# Mutating an antibody Fv against ribosomal silencing factor RsfS

Target, RsfS from Gemmatimonadota: MAERPPSPGESIARRAAALASDMKANDILVLDLRGVTDMTDFFVIASGTSDTHVRAVAEHIQAGLKDGGVSTTMTEGLTQGRWALLDYAHTVIHVFHPTLRQYYQLERLWGDATPVPLNTEATQGAR

Starting Fv, numbered sequentially along each chain: VH: EVQLQESGAELMKPGASVKISCKATGYTHRLAIVEWIKQRPGHSLEWIGEIFPLYGKPYYNEKVKGKVTFTADASSNTAYMQLSSLTSEDSAVYYCARREEEETYWGQGTTLTVSS VL: DIELTQSPATLSVTPGDSVSLSCRASQSVSNYLHWYQQKSHESPRLLIKYASTLDSGIPSRFSGSGSGTDFTLSINSVETEDFGVYFCQQVKGSPSTFGGGTKLDIK

Co-folded model of the target and the binder:
Amino acid sequence: MAERPPSPGESIARRAAALASDMKANDILVLDLRGVTDMTDFFVIASGTSDTHVRAVAEHIQAGLKDGGVSTTMTEGLTQGRWALLDYAHTVIHVFHPTLRQYYQLERLWGDATPVPLNTEATQGAR
Amino acid sequence: EVQLQESGAELMKPGASVKISCKATGYTHRLAIVEWIKQRPGHSLEWIGEIFPLYGKPYYNEKVKGKVTFTADASSNTAYMQLSSLTSEDSAVYYCARREEEETYWGQGTTLTVSS
Amino acid sequence: DIELTQSPATLSVTPGDSVSLSCRASQSVSNYLHWYQQKSHESPRLLIKYASTLDSGIPSRFSGSGSGTDFTLSINSVETEDFGVYFCQQVKGSPSTFGGGTKLDIK
């Protein structure tokens, strides 16, 4: 339990993970990249089940964060629903089609990053 | 369409180091992975590892630990592989492959010959 | 490491013949298996991705099947430009690995 408020990047990452869970995204992972890279502070990585589901998850995250006053600085891949990237400067959100989650294996590249503990309901799913 | 150009063939002495480049041109995408693959004459393909150029983050096959270093220059769309402490076992053709938008593009290969 | 065993090592055929090439994995790779063709002095060319999906621009005489540990690349009515070496690659495990190859020769 933190005795001070989380950084803006951590707050965004945790909210995005919850929003992804609302849309039943799979394999939701939050990585703390501080001390690993200077390019961003947090990754959120999740999988959909189809290109339509990936788009829906990404759009739900974007809308939910906007409701909280947080807007993206850049997005990529949203229309195709294969690898959606939502950039919030201190947090970058990746939503993959399940085949491409395995194809790119981003979490392997960042195996030295610290996972952020999430609500166990959000991370426990079939399979 | 993406095209990959590798640096030219290298003839090197044992113990030296060499740096092979892989330059991407055309309609490149920021979300790309560059892989490196080794093929010794008469042998199959061996996956050396990969780099995510956007963040400069490499991942290596443990079998090449200490032998290779990957870097990337995102502004020039060029990935690099440095091989150190060369031996005759390093003589091979080295390919780069770039994966983006579900397409895979291959370089033409760089032939490295290490001879005493 | 996940080992891929390809058979036969060499297959000699006449143009027009149909052939099947085998790739067997030491443990399940689900459908995360790709097939490549390599001609002499050329880089590998992706033919089949995810066990059965034909890559863009690849002739329909090529097809792939299988899942788990047993995979097959089929070439219906071999043409003279099909001669070369065929490799399978698994991308499920870390590291990624390739099979030893099957050489397709003219009889």

All structures and binding effects here are model predictions, and experiments might show something different.

## Mutant 1

Heavy Arg30 to Trp with heavy Arg99 to Ser underperformed the starting design by a wide margin in silico. Arg30, in CDR-H1, had only grazed the target's Met74 and Glu76, whereas Arg99, in CDR-H3, had lain against target Tyr103 and hydrogen-bonded to its backbone. Serine is probably too short to do that, but the mutant could not be placed reliably, and either mutation may have been responsible.

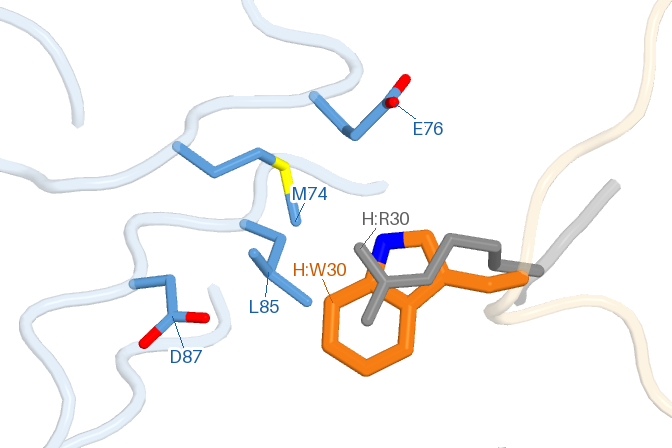
Heavy Arg30 to Trp near Met74 and Glu76, with the old side chain gray, the new one orange and target residues blue. Dashes in these pictures mark polar contacts in a single prediction; some don't hold up in repeat predictions, and the text doesn't count them.

## Mutant 2

Heavy Tyr55 to Ile, heavy Tyr59 to Lys, light Tyr50 to Val and light Ser94 to Glu together brought a large predicted loss. In CDR-H2, Tyr55 had rested on the target's Met39, Phe43 and Trp110, and Tyr59 on its Leu109. The light residues had only brushed target Tyr103 and Arg108. No dependable pose emerged, though removing aromatic rings from hydrophobic partners is a plausible cause.

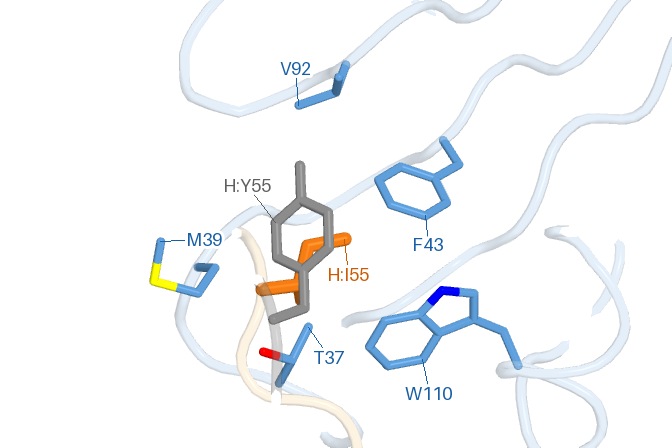
Heavy Tyr55 to Ile beside target Met39, Phe43 and Trp110.

## Mutant 3

Heavy Tyr59 to Trp, on its own, was predicted to bind worse. The mutant's placement was uncertain, but the larger indole may not have fitted where tyrosine met the target's helical Leu109.

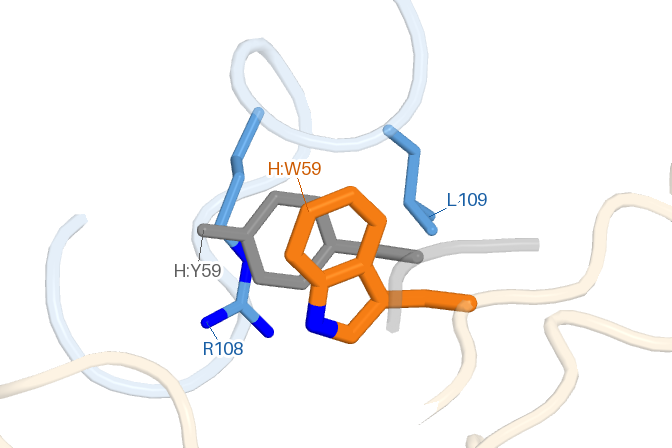
Heavy Tyr59 to Trp beside target Arg108 and Leu109.

## Mutant 4

With heavy Arg99 to Val and heavy Glu100 to Ile, the Fv was less likely to bind, by the model. Glu100 had made only glancing contact with target Tyr104, so there seemed more to lose at 99, where valine cannot reproduce arginine's side-chain hydrogen bond. The pose was too uncertain to check this.

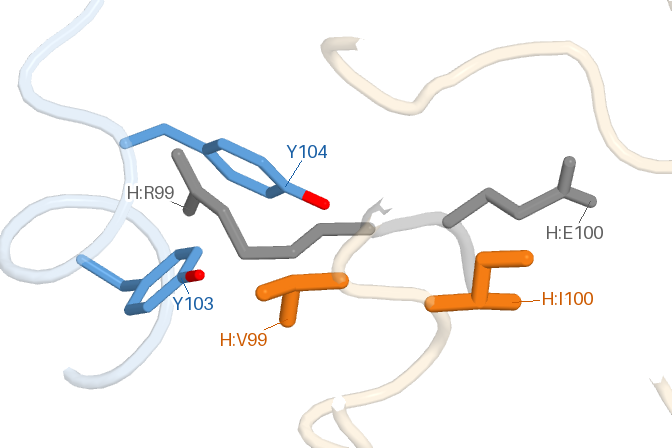
Heavy Arg99 to Val and Glu100 to Ile near target Tyr103 and Tyr104.

## Mutant 5

Heavy His29 to Ser, heavy Tyr55 to Phe, heavy Glu102 to Leu and light Lys92 to Tyr left predicted binding about level, and the starting design was retained. Ser29 skimmed target Glu76 as histidine had. Phe55 kept tyrosine's hydrophobic partners and added target His94. Leu102 still touched target Leu100 but gave up the salt bridge to Arg82. In CDR-L3, where Lys92 had held no lasting contact, Tyr92 lay against target Gln102 and made backbone hydrogen bonds with Gln102 and Gln105. Gains and losses may have cancelled.

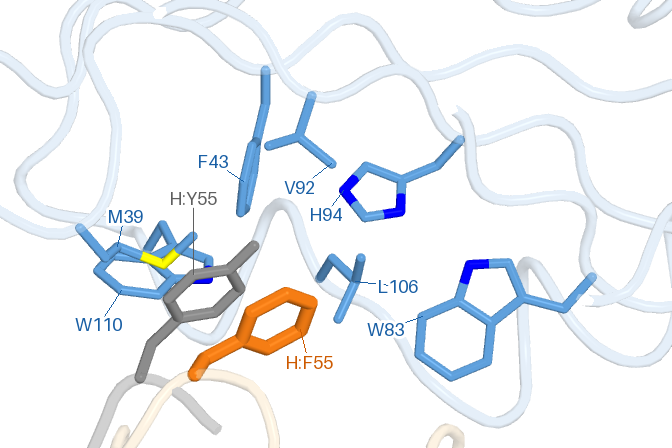
Heavy Tyr55 to Phe among target Met39, Phe43, His94 and Trp110.

## Mutant 6

A large predicted loss followed heavy Tyr59 to Lys with heavy Arg99 to Tyr. The model found no convincing arrangement for the complex. The pair removed both the ring against target Leu109 and the arginine that bonded to target Tyr103, and their effects could not be separated.

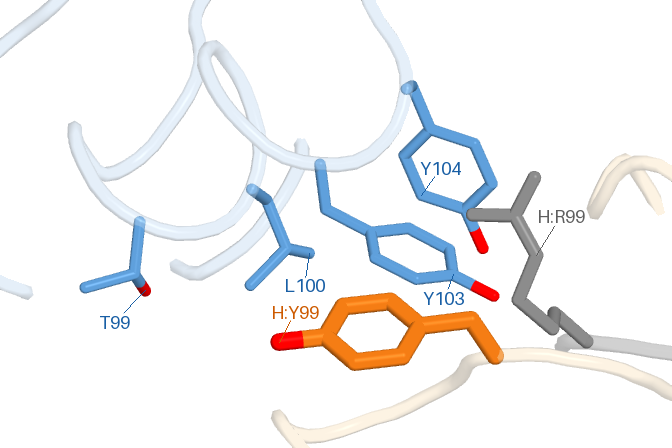
Heavy Arg99 to Tyr near target Leu100, Tyr103 and Tyr104.

## Mutant 7

Heavy Tyr55 to Phe, heavy Lys57 to Arg, heavy Glu102 to Asp and light Lys92 to Tyr underperformed in silico. Lys57 had lain across the target's Leu109 and Trp110 and paired with its Asp112, while Glu102 had paired with its Arg82. Both charges were preserved, and Phe55 and Tyr92 had appeared in mutant 5 without a net loss. With no reliable pose, the result went unexplained.

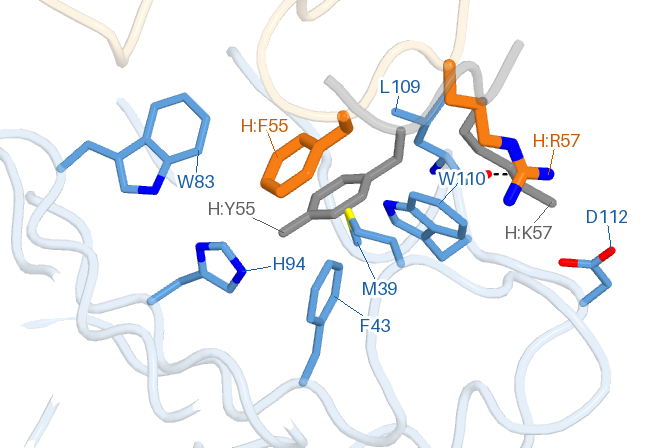
Heavy Tyr55 to Phe and Lys57 to Arg near target Phe43, Leu109, Trp110 and Asp112.

## Mutant 8

Heavy Glu50 to Phe was predicted to weaken binding. Glu50, at the base of CDR-H2, had touched target Leu109, which might seem to invite a hydrophobic replacement. The mutant had no trustworthy pose, but a rigid ring may have crowded the site, and it removed a negative charge near target Arg108.

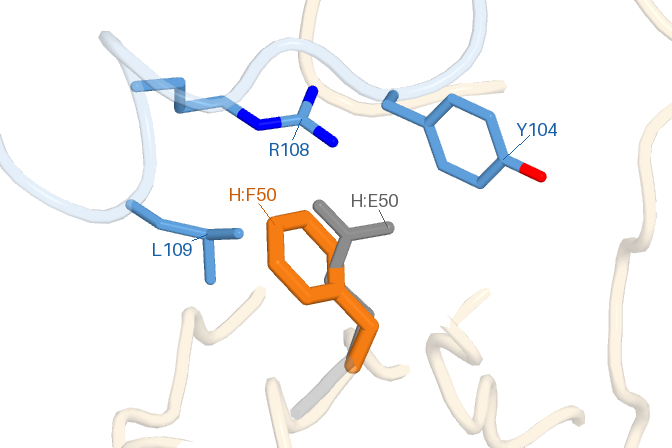
Heavy Glu50 to Phe, laid onto the earlier design's pose, with target Tyr104, Arg108 and Leu109.

## Mutant 9

Heavy Glu100 to Ile outperformed the starting design in silico and became the best design so far. Glutamate had grazed target Tyr104, and isoleucine only grazed Tyr103 and Tyr104. Elsewhere, light Tyr50 settled against target Gln102, while heavy Arg99 came near the like-charged target Arg108. These contacts hardly explain the gain, though shedding an unpaired charge beside aromatic rings may have helped. The result also pointed to Val99 as the liability in mutant 4.

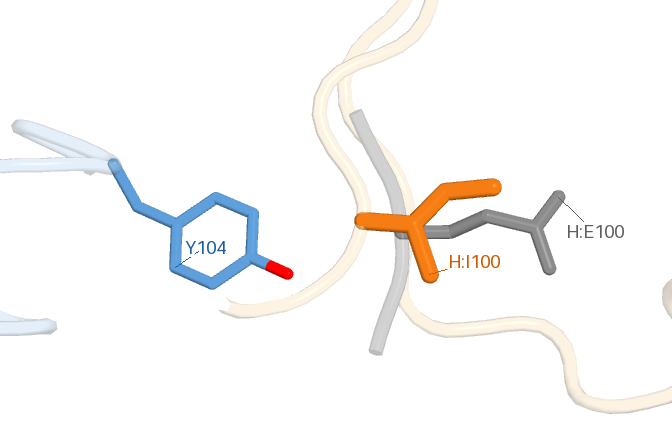
Heavy Glu100 to Ile beside target Tyr104.

## Mutant 10

Heavy Gly56 to Asn with heavy Lys57 to Arg was predicted to bind worse than mutant 9. Neither glycine nor asparagine engaged the target. Arg57 kept the salt bridge to target Asp112, adding contact with Leu109 and Trp110 and a hydrogen bond to the Leu109 backbone. However, hydrogen bonds from heavy Tyr55 to target Asp87 and from the heavy Glu103 backbone to target Tyr103 disappeared. Replacing a flexible glycine may have strained CDR-H2, but that mutation was never tested alone.

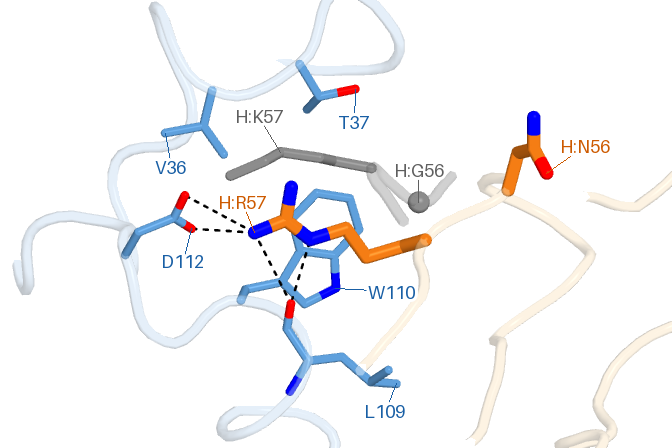
Heavy Gly56 to Asn and Lys57 to Arg near target Leu109, Trp110 and Asp112.

## Mutant 11

Heavy Glu101 to Tyr with heavy Glu102 to Asp gave a predicted gain over mutant 9, and both were carried forward. Glu101 had offered just a backbone hydrogen bond to target Tyr104. Tyrosine kept it and set its ring against the target's Gln80, Arg82, Trp83 and Leu100. The shorter Asp102 no longer touched Leu100 but still paired with Arg82. Heavy Arg30 and Leu31 also gained backbone hydrogen bonds to target Glu76. The added aromatic packing was the likeliest benefit.

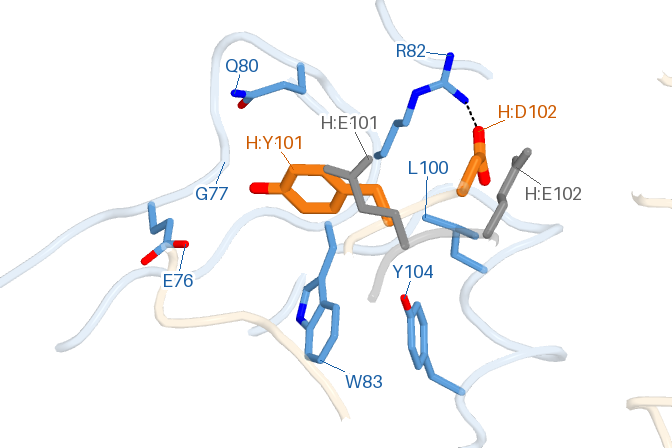
Heavy Glu101 to Tyr and Glu102 to Asp among target Gln80, Arg82, Trp83, Leu100 and Tyr104.

## Mutant 12

Adding heavy Ile33 to Phe and heavy Lys57 to Arg made binding more likely, by the model, and this became the best design so far. In CDR-H1, Ile33 had reached only target Tyr104, while phenylalanine also met Trp83, Leu106 and Leu109, spanning hydrophobic residues from strand and helix. Arg57 retained lysine's contacts with target Leu109 and Trp110 and restored the Asp112 salt bridge, absent in mutant 11. Light His34 gained a hydrogen bond to target Tyr103. Since Arg57 had also featured in two predicted losses, Phe33 was the more attractive explanation, though unproven.

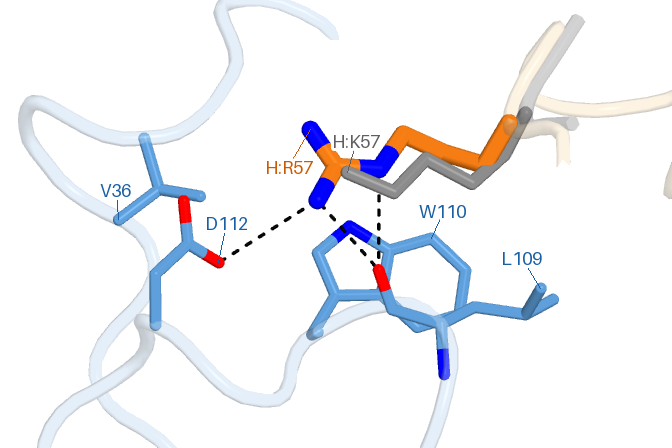
Heavy Lys57 to Arg beside target Leu109, Trp110 and Asp112.

## Mutant 13

Heavy Asp102 to Ile with light Tyr50 to Val was predicted to bind far worse than mutant 12. Ile102 traded the salt bridge with target Arg82 for contact with Leu100. In CDR-L2, Tyr50 had covered the target's Thr99 and Tyr103, and valine fell out of contact. Either loss could have mattered, but mutant 5 had given up the same salt bridge without a net penalty, so the missing ring may have been important.

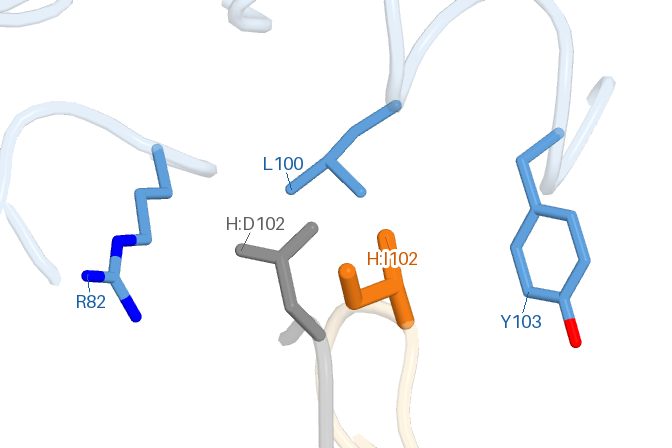
Heavy Asp102 to Ile near target Arg82, Leu100 and Tyr103.

## Mutant 14

Heavy Arg30 to Thr, heavy Leu54 to Arg, light Lys92 to Tyr and light Pro95 to Val outperformed mutant 12 in silico, and all were kept. Thr30 lost arginine's contact with target Met74 but supplemented its backbone hydrogen bond to Glu76 with a side-chain one. Leu54 had only skirted target Met39 and Leu85, whereas Arg54 lay along Leu85 and formed a salt bridge with Asp87, suiting a strand surface that is both greasy and acidic.

Light Tyr92 kept lysine's backbone bond to target Gln105 and again engaged Gln102. Val95, like proline, stayed clear of the target. Light Tyr32 and Gly93 gained hydrogen bonds, while heavy His29 and light Ser94 each lost one. No single mutation could be credited.

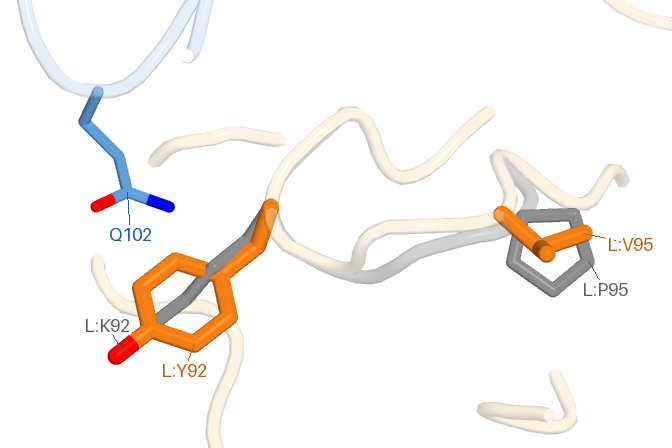
Light Lys92 to Tyr and Pro95 to Val, with target Gln102.

## Mutant 15

Heavy Tyr101 to Arg caused a large predicted loss relative to mutant 14. Arginine touched only target Gln80, forfeiting the packing against Arg82, Trp83 and Leu100 and the backbone bond to Tyr104. Light Tyr32 and His34 also lost their contacts with target Tyr103. A flexible cation was probably a poor substitute for a ring beside the positive Arg82.

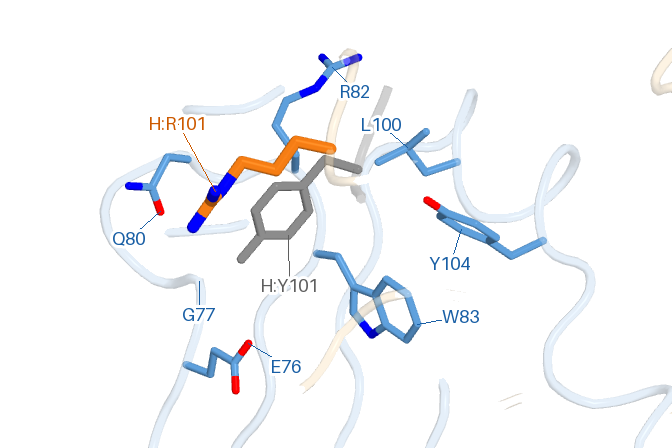
Heavy Tyr101 to Arg among target Gln80, Arg82, Trp83, Leu100 and Tyr104.

## The final design

Mutant 14 was the best overall, with a confidently modelled interface and far better predicted binding than the start. It carried heavy Thr30, Phe33, Arg54, Arg57, Ile100, Tyr101 and Asp102, with light Tyr92 and Val95.

Final sequence: VH: EVQLQESGAELMKPGASVKISCKATGYTHTLAFVEWIKQRPGHSLEWIGEIFPRYGRPYYNEKVKGKVTFTADASSNTAYMQLSSLTSEDSAVYYCARRIYDETYWGQGTTLTVSS VL: DIELTQSPATLSVTPGDSVSLSCRASQSVSNYLHWYQQKSHESPRLLIKYASTLDSGIPSRFSGSGSGTDFTLSINSVETEDFGVYFCQQVYGSVSTFGGGTKLDIK

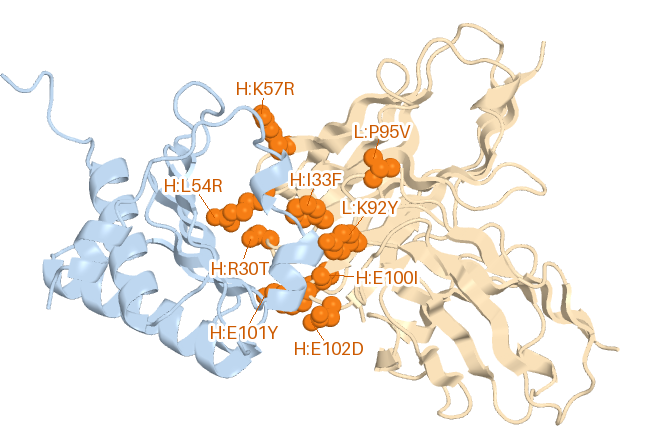
The final complex, with the target pale blue, the binder pale orange and side chains that differ from the start as orange spheres.

## What the target wants

The predictions favored aromatic coverage of the target's Trp83, Leu100, Tyr104, Leu106 and Leu109, supplied by heavy Phe33, Phe52, Tyr59 and Tyr101. Single mutations supported tyrosine over tryptophan at heavy 59 and over arginine at heavy 101. Heavy Tyr55 covered target Met39, Phe43 and Trp110, while light Tyr32, Tyr50 and Tyr92 lay along target Thr99, Gln102 and Tyr103.

Around this core, the favored design matched charges: heavy Arg54 and Arg57 with target Asp87 and Asp112, and heavy Glu50 and Asp102 with target Arg108 and Arg82. Backbone hydrogen bonds tied CDR-H1 to target Glu76 and CDR-L3 to target Gln105. At heavy 100, isoleucine was preferred to glutamate.

The predictions argued against phenylalanine at heavy 50 and arginine at heavy 101. They also discouraged replacing heavy Arg99 or shrinking heavy Tyr55 or light Tyr50 to an aliphatic residue, although those mutations were tested only in combinations.